User: The target is Defective in cullin neddylation protein 1 (DCN1) from Yarrowia lipolytica: MVRSDWRAQEIRRVMTFTGSKEKTARDALEKFDWNVEVAIDHILNTPQVDLSGASKVFDKYRNADSDEIDLDGTIQYITDLGLSLEEPTVLAVAMTAGSPSVGTFTRKPFVEGWAAIGGDTLPAQQKLCRSFAESMTSLNADFQKIYKFTYGFLLQEGQRVLPQETAVDYWRLLLTGKYEHLDKWLSFVTEKYKRNISRDAWNMLYEFMLFQAKDPSLESYDEDGAWPSVIDEYVEFLKE

The starting antibody Fv, with heavy (HC) and light (LC) chains each numbered sequentially, is: VH: QVQLQQSGPRLVRPSQTLSLTCAISGDSVSLDWAAWSWIRQSPSRGLEWLGRTRYRSKWYNKYAVSVESRITVNPDTSRNQFTLQLNSVTPEDTALYYCARLKLITFGGIYFDYWGQGTLVTVSS VL: QSALTQPASVSGSPGQSITISCTGTSSDVGIYNYVHWYQQHPDKAPKVLLYEVSRRPSGVSSRFSGSKSGNTASLTISGLQAEDQADYHCQSYDSSSTSVFGGGTKLTVL

In silico complex, binder last:
Amino acid sequence: MVRSDWRAQEIRRVMTFTGSKEKTARDALEKFDWNVEVAIDHILNTPQVDLSGASKVFDKYRNADSDEIDLDGTIQYITDLGLSLEEPTVLAVAMTAGSPSVGTFTRKPFVEGWAAIGGDTLPAQQKLCRSFAESMTSLNADFQKIYKFTYGFLLQEGQRVLPQETAVDYWRLLLTGKYEHLDKWLSFVTEKYKRNISRDAWNMLYEFMLFQAKDPSLESYDEDGAWPSVIDEYVEFLKE
Amino acid sequence: QVQLQQSGPRLVRPSQTLSLTCAISGDSVSLDWAAWSWIRQSPSRGLEWLGRTRYRSKWYNKYAVSVESRITVNPDTSRNQFTLQLNSVTPEDTALYYCARLKLITFGGIYFDYWGQGTLVTVSS
Amino acid sequence: QSALTQPASVSGSPGQSITISCTGTSSDVGIYNYVHWYQQHPDKAPKVLLYEVSRRPSGVSSRFSGSKSGNTASLTISGLQAEDQADYHCQSYDSSSTSVFGGGTKLTVL
């Protein structure tokens, strides 16, 4: 009884100095053996991310039985974001919200991912989606992250490589308007290569696109370099 | 490359259970970027979606409201197939039944890209 | 109410353009761009022709185009050919269920 009165007083002191909520203040005090000065210093030097806003958005679209956003919820959510399922921007949303696979979001990655970048409401997420779309108009570092994310996002459990048909569909989605020679690449993959796509092949195409943009004639292409064999085969296909 | 092959009876008596099977080749029934559906077609109602099953760490089913009290769609991973069970059938359940794959990729993730050959089922005494 | 409304039949002569309408509600065609079109020849299963209002799968002729305004989607076939004679079905995603279909339109090429 006396001990709980003392602790409540300490919690209020931390809340007063930091502007924090009671749970945050109590958790810090418990972590640092009820040392008020250390608890205050910890709170002031540790960023606080409010998850409640993104959690409310998740609640709007979740399946009540599974606490996941299922296929139907995903379709409604993407539509409400102002996006088409056919836009590459959907992959930026999937990466941001930590979607485990097509047509699914789970609570923790969704809420933490959006909260970390200020996606606390549906309108805020809509605004961020416009920014995502702008960043995806060229081959840049942010787009490369989304491109690399996509491979793992599309792999099904037990698969070591991405089926060629799926890779072709997502190359069209991601690279149309960004890689001048996309049609040649897709023709090569479907007509000559005819194999499923490894993660290394997927990732190294991006590096090759950057290389080819700087050296369109491929004069400096090194067949003994660190390119995977699929890129060597592609370079030969281009010379035909 | 994906093929859906249907099997099952062509004649069912009223009040009995209609059971149809769809065998899948070139694909797995447990792919998480696809869902497996039953659709029927009759002159009076046209095409009518009945239900689907989808694997995502576990099986999720969804059924049309018009039949949800009577329908079950069952996946079978060991045989790479899925079945339709429709209980308490009436002559109004007479139709050409199709199984179909629902494509779940970013471009058009809700259209049916592969269909079975169809099974005409007549419900009569 | 589940079916989308299509005309029962449409006809045209070779080389002409025709349009098939698909009218739904604010709960399906009106709210979503997930309207799809299927072509079905006699004794064959339907085959996807357009998806997401106006998108064509690989191998579908550019003579097929689609649009949407309000609660009505439209399929337009230009340069009509004899092999276009078939049944045409529209499909939409419904806010309470995953799919609703139209009643179908029989296209006759004269």
């Amino acid at each position: 009884m006396v001990r709980s009165d003392w602790r409540a007083q300490e919690i209020r002191r931390v809340m007063t100095f930091t502007g924090s909520k009671e749970k945050t203040a109590r958790d810090a005090l418990e972590k640092f053996d009820w040392n008020v000065e250390v608890a205050i210093d910890h709170i002031l030097n540790t960023p606080q991310v409010d998850l409640s806003g993104a959690s409310k958005v998740f609640d709007k679209y979740r399946n009540a039985d599974s606490d996941e956003i299922d296929l139907d919820g995903t379709i409604q959510y993407i539509t409400d974001l102002g996006l088409s399922l056919e836009e590459p921007t959907v992959l930026a949303v999937a990466m941001t919200a930590g979607s485990p696979s097509v047509g699914t979001f789970t609570r923790k990655p969704f809420v933490e991912g959006w909260a970390a970048i200020g996606g606390d409401t549906l309108p805020a997420q809509q605004k961020l989606c416009r920014s995502f779309a702008e960043s995806m108009t060229s081959l840049n570092a942010d787009f490369q992250k989304i491109y690399k994310f996509t491979y793992g996002f599309l792999l099904q459990e037990g698969q070591r490589v991405l089926p060629q048909e799926t890779a072709v569909d997502y190359w069209r989605l991601l690279l149309t308007g960004k890689y001048e020679h996309l049609d040649k690449w897709l023709s090569f993959v479907t007509e000559k290569y005819k194999r499923n796509i490894s993660r290394d092949a997927w990732n190294m195409l991006y590096e090759f696109m950057l290389f080819q943009a700087k050296d369109p004639s491929l004069e400096s292409y090194d067949e003994d370099g660190a390119w995977p064999s699929v890129i060597d085969e592609y370079v030969e296909f281009l010379k035909e | 490359q994906v093929q859906l092959q249907q099997s099952g009876p062509r004649l069912v008596r009223p009040s009995q259970t209609l059971s149809l099977t769809c065998a899948i080749s070139g694909d797995s029934v447990s792919l998480d970027w696809a869902a497996w559906s039953w659709i029927r077609q009759s002159p009076s109602r046209g095409l009518e979606w009945l239900g689907r099953t989808r694997y995502r760490s576990k099986w999720y089913n969804k059924y049309a409201v018009s039949v949800e009290s009577r329908i079950t769609v069952n996946p079978d991973t060991s045989r790479n197939q899925f079945t339709l069970q429709l209980n308490s059938v009436t002559p109004e359940d007479t139709a050409l039944y199709y199984c179909a794959r629902l494509k779940l990729i970013t471009f058009g993730g809700i259209y049916f890209d592969y269909w079975g050959q169809g099974t005409l089922v007549t419900v009569s005494s | 109410q589940s079916a989308l409304t299509q005309p029962a039949s449409v006809s045209g002569s070779p080389g002409q353009s025709i349009t098939i309408s698909c009218t739904g509600t604010s709960s399906d065609v009106g709210i979503y761009n997930y309207v799809h079109w299927y072509q079905q020849h006699p004794d064959k299963a339907p085959k996807v022709l357009l998806y997401e209002v106006s998108r064509r799968p690989s191998g579908v002729s550019s003579r097929f185009s689609g649009s949407k305004s309000g609660n009505t989607a439209s399929l337009t076939i230009s340069g009509l050919q004899a092999e276009d004679q078939a049944d045409y079905h529209c499909q939409s995603y419904d806010s309470s269920s995953t799919s609703v279909f139209g009643g179908g339109t029989k296209l006759t090429v004269l």

Advisor: All structures and binding changes described here are computational predictions, not experimental observations.

User: What does HC I110Y do?

Advisor: HC Ile110, in CDR-H3, rests against target Ile75. Tyrosine is disfavored by the calculation, so the starting design stays. The new side chain cannot be placed reliably; it may be too bulky here, but there are no contacts to confirm that.

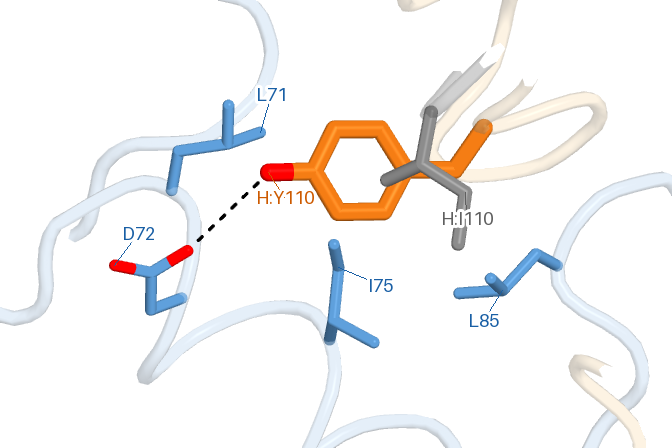
HC I110Y near target Leu71, Asp72, Ile75 and Leu85, with the old side chain gray, the new one orange and target residues blue. These views use one predicted model apiece and draw its polar contacts as dashes; the description keeps to bonds found in a majority of the models.

User: What about HC R54Y?

Advisor: HC Arg54, in CDR-H2, hydrogen-bonds to the backbone of target Val102. The calculation favors this variant, which becomes the best design so far. Tyrosine lies against target Leu71 and hydrogen-bonds to its backbone, while HC Arg56 leaves target Thr104 to take over the Val102 bond. The gain probably comes from adding nonpolar contact while keeping that backbone paired.

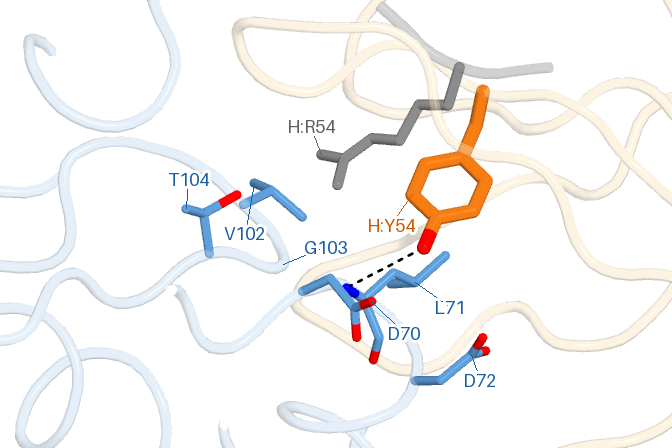
HC R54Y with target Leu71, Val102 and Thr104.

User: And HC S30Q together with HC L31W?

Advisor: In CDR-H1, Ser30 grazes target Gln156 and Leu31 leans on it. The calculation is indifferent to the pair, and neither is kept. Both new residues hydrogen-bond to Gln156 through their backbones, and tryptophan also lies against it. Such bonds need no particular side chain, so the extra bulk may add little.

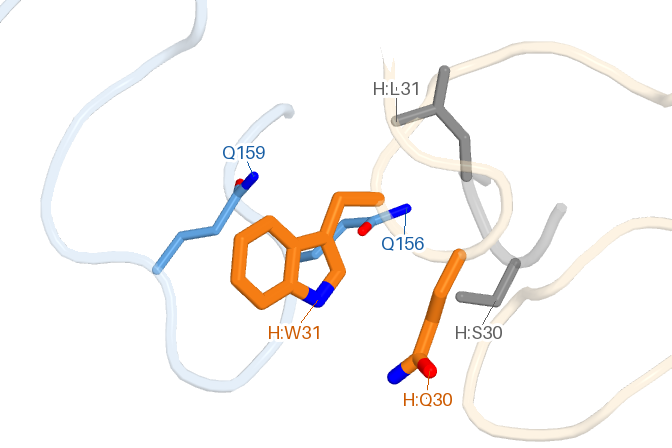
HC S30Q and L31W beside target Gln156 and Gln159.

User: How do HC K103H and LC I31D fare together?

Advisor: HC Lys103, in CDR-H3, forms salt bridges with target Glu165 and Asp169; LC Ile31, in CDR-L1, has no lasting contact. The result is about even, leaving the best design so far unchanged. Neither replacement engages the target steadily. Added packing elsewhere, including HC Trp33 against target Thr166, might offset the lost salt bridges.

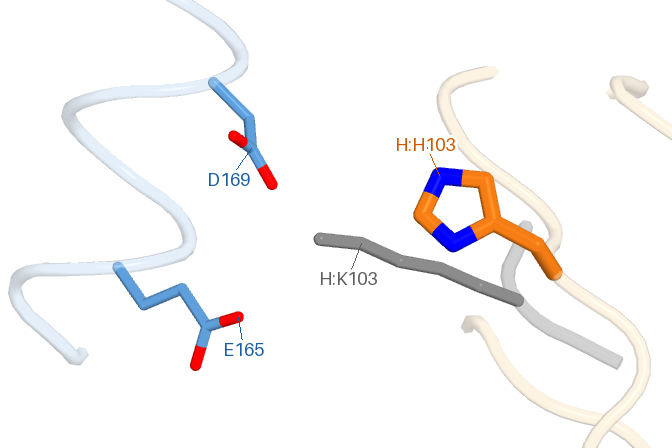
HC K103H with target Glu165 and Asp169.

User: What happens with LC I31H plus LC S95T?

Advisor: LC Ile31 lacks a steady partner, while the backbone of LC Ser95, in CDR-L3, hydrogen-bonds to target Gln76. This variant is neither favored nor disfavored and is set aside. Histidine finds no partner either, and threonine keeps the same backbone bond, which plausibly explains the tie.

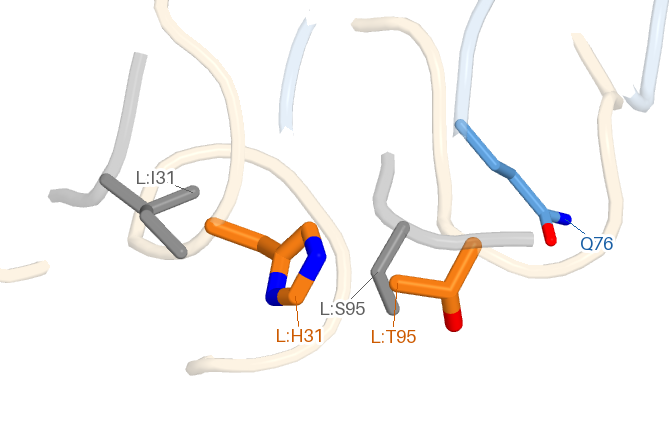
LC I31H and S95T, shown with target Gln76.

User: What about HC L31S with LC I31R?

Advisor: HC Leu31 touches target Gln156, and LC Ile31 is still unengaged. The pair is favored by the calculation, and both carry forward. Serine only brushes Gln156, but arginine forms a salt bridge with target Asp80. That bridge, which neither aspartate nor histidine makes, is a likely contributor, though the two mutations' effects cannot be separated.

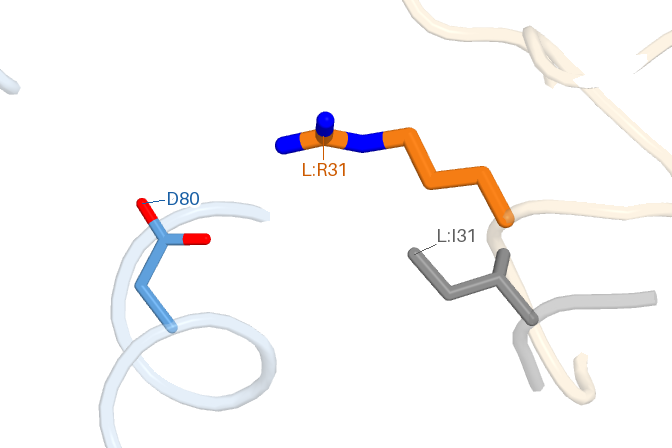
LC I31R with target Asp80.

User: What does LC Y93V do?

Advisor: LC Tyr93, in CDR-L3, hydrogen-bonds to target Asp72 and sits against Ile75. The calculation disfavors valine, so tyrosine stays. Valine makes no stable contact, and HC Tyr54 loses its bond to the target Leu71 backbone. The position seems to need tyrosine's reach and hydroxyl group.

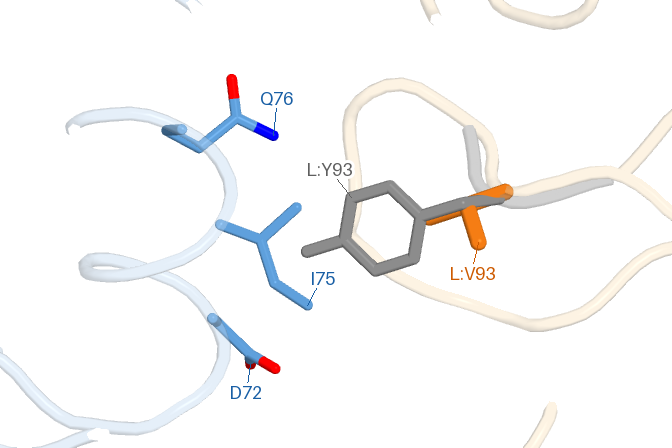
LC Y93V near target Asp72, Ile75 and Gln76.

User: And HC D32N?

Advisor: HC Asp32, in CDR-H1, lies against target Gln156. Asparagine is favored and joins the best design so far. It keeps that contact and also touches target Ser101. Since the two side chains are similar in size, the benefit may come from shedding a negative charge near a largely acidic target surface.

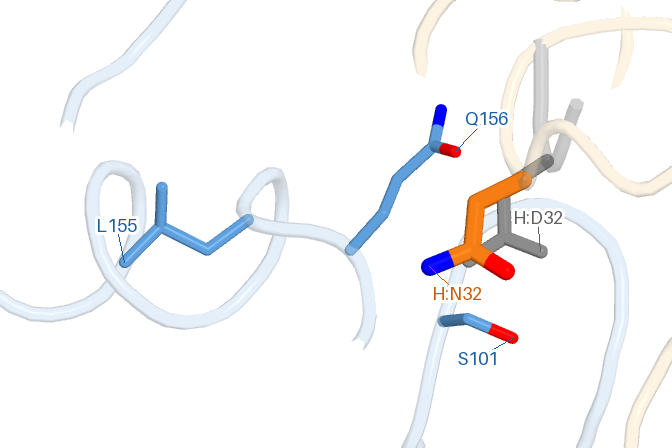
HC D32N with target Ser101, Leu155 and Gln156.

User: How about HC I110M combined with LC Y32E?

Advisor: HC Ile110 contacts target Ile75, and LC Tyr32, in CDR-L1, rests on target Thr79. This variant is strongly disfavored by the calculation and is dropped. Methionine reaches target Leu71 and Ile75, but glutamate only skims Gly82 and Ser84. The binder shifts, losing the LC Arg31 salt bridge and the HC Thr106 backbone bond to target Tyr170. Trading a ring for a negative charge near target Asp80 could be responsible, but neither mutation is tested alone.

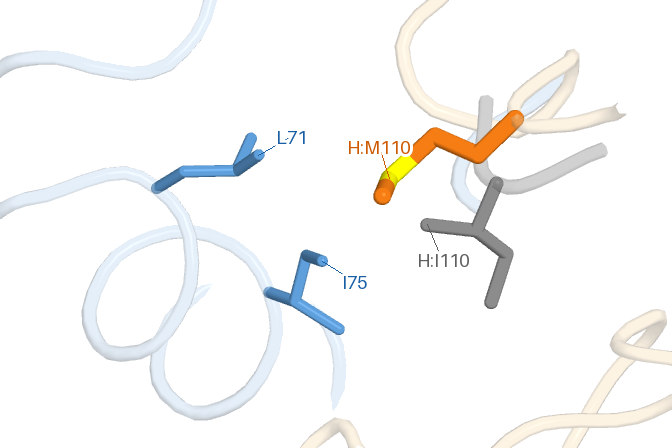
HC I110M beside target Leu71 and Ile75.

User: What comes of HC F107M with LC S99Y?

Advisor: HC Phe107, in CDR-H3, occupies a mostly hydrophobic target pocket lined by Thr74, Ile78, Val90, Ala94, Ser99, Phe105 and Phe153. LC Ser99, in CDR-L3, has no persistent contact. The calculation favors the pair, and both are kept. Methionine fills much the same pocket and adds a backbone-to-backbone hydrogen bond with target Gly103, while tyrosine just grazes target Leu71. A flexible side chain may let the loop settle better, although the credit cannot go to either mutation alone.

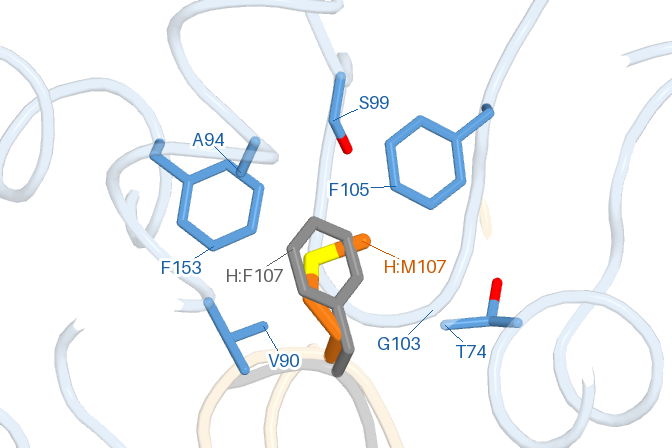
HC F107M among target Thr74, Val90, Ala94, Gly103, Phe105 and Phe153.

User: What about HC W33M?

Advisor: HC Trp33, in CDR-H1, lies against target Pro163 and Thr166. The calculation shows no clear preference, so tryptophan remains. Methionine instead contacts target Val102, Leu154 and Tyr170, and HC Asn32 gains a bond to the Leu154 backbone. HC Met107 loses its bond to target Gly103, so the changes may cancel.

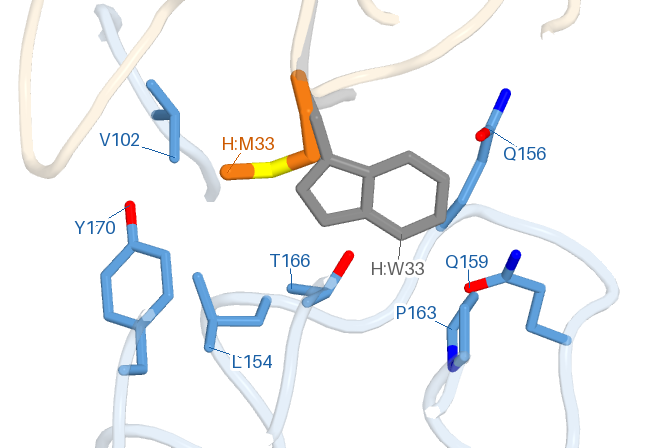
HC W33M with target Val102, Leu154, Pro163, Thr166 and Tyr170.

User: And HC W33E?

Advisor: The starting point is again tryptophan against target Pro163 and Thr166. Glutamate comes out about level and is not adopted. It touches Thr166 and hydrogen-bonds to it, and HC Asn32 again bonds to the target Leu154 backbone. The large ring appears dispensable.

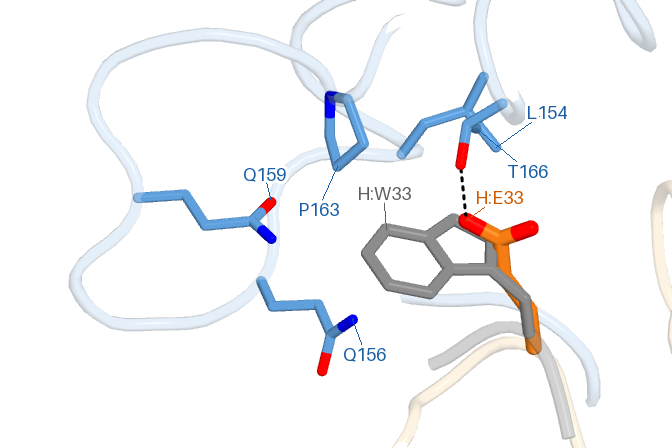
HC W33E near target Leu154, Pro163 and Thr166.

User: And HC W33L?

Advisor: This replaces the same tryptophan on target Pro163 and Thr166. Leucine is slightly favored by the calculation and carries forward. It nestles against target Val102 and Thr166, a combination that may give it a small edge. The HC Asn32 bond to target Leu154 appears too, but it also accompanies methionine and glutamate, so it cannot alone explain the gain.

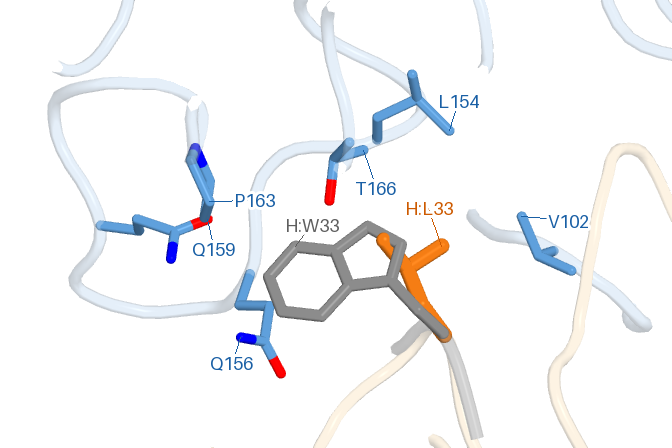
HC W33L with target Val102, Leu154, Pro163 and Thr166.

User: What does HC I105V do?

Advisor: HC Ile105, in CDR-H3, touches target Glu86 and Tyr170. Predicted binding hardly changes, and isoleucine stays. The shorter valine keeps only the Glu86 contact, suggesting that reaching Tyr170 from here matters little.

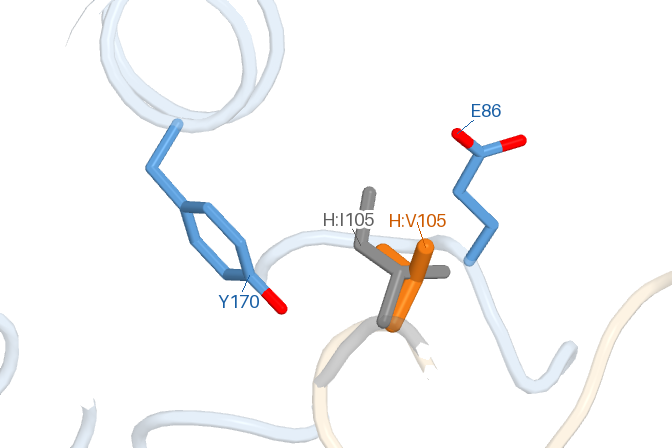
HC I105V with target Glu86 and Tyr170.

User: How does HC N32F fare?

Advisor: HC Asn32 hydrogen-bonds to the backbones of target Leu154 and Leu155; it also touches Gln156 and bonds to it through its own backbone. Phenylalanine is neither favored nor disfavored, so asparagine is retained. The new residue preserves the Gln156 interactions and rests on target Ser101, perhaps making up for the lost bonds. The tie fits the idea that being uncharged matters more here than shape.

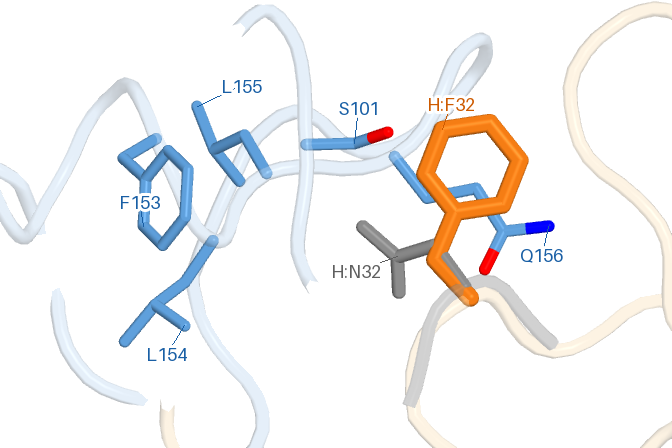
HC N32F near target Ser101, Leu154, Leu155 and Gln156.

User: What about LC Y34W with LC Y93N?

Advisor: LC Tyr34, in CDR-L1, contacts target Ile75 and Leu85, while LC Tyr93 bonds to target Asp72 and leans on Ile75. The calculation disfavors this variant, and it is dropped. Tryptophan keeps its predecessor's contacts and adds target Thr79, but asparagine loses the Asp72 bond and scarcely reaches Ile75. The LC Arg31 salt bridge also disappears. Losing Tyr93 is a plausible cause, given LC Y93V, though tryptophan may contribute.

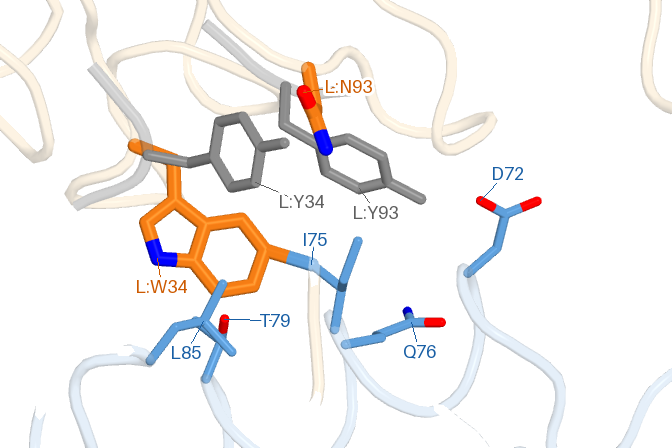
LC Y34W and Y93N with target Asp72, Ile75, Thr79 and Leu85.

User: Which design is best overall?

Advisor: The one carrying HC L31S, D32N, W33L, R54Y and F107M, with LC I31R and S99Y. The calculation strongly favors it over the start, and its interface is predicted with confidence.

Its sequence is: VH: QVQLQQSGPRLVRPSQTLSLTCAISGDSVSSNLAAWSWIRQSPSRGLEWLGRTYYRSKWYNKYAVSVESRITVNPDTSRNQFTLQLNSVTPEDTALYYCARLKLITMGGIYFDYWGQGTLVTVSS VL: QSALTQPASVSGSPGQSITISCTGTSSDVGRYNYVHWYQQHPDKAPKVLLYEVSRRPSGVSSRFSGSKSGNTASLTISGLQAEDQADYHCQSYDSSSTYVFGGGTKLTVL

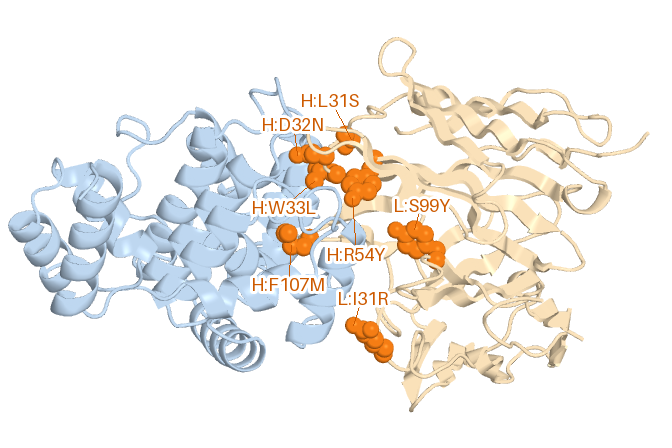
The final complex, with the target pale blue, the binder pale orange and side chains that differ from the start as orange spheres.

User: What does this target want from a binder?

Advisor: The predictions favor a hydrophobic center surrounded by polar and positive groups. HC Met107 fills the pocket around target Val90, Phe105 and Phe153, while neighboring HC Thr106 hydrogen-bonds to target Leu85 and Tyr170. Tyrosines suit the target surface from Leu71 to Thr79: HC Tyr54 and LC Tyr93 combine packing with hydrogen bonds, and LC Tyr32 and Tyr34 cover target Ile75.

Basic side chains meet the target's acids, with LC Arg31 at Asp80, LC Arg55 at Glu86, and HC Arg52 and Lys62 at Asp72. The HC Lys103 bridge to target Asp169 seems more expendable. HC position 32 does better uncharged, and HC position 33 is tolerant, with a slight preference for leucine.

The predictions argue against shortening LC Tyr93, putting tyrosine at HC position 110, and especially combining HC I110M with LC Y32E.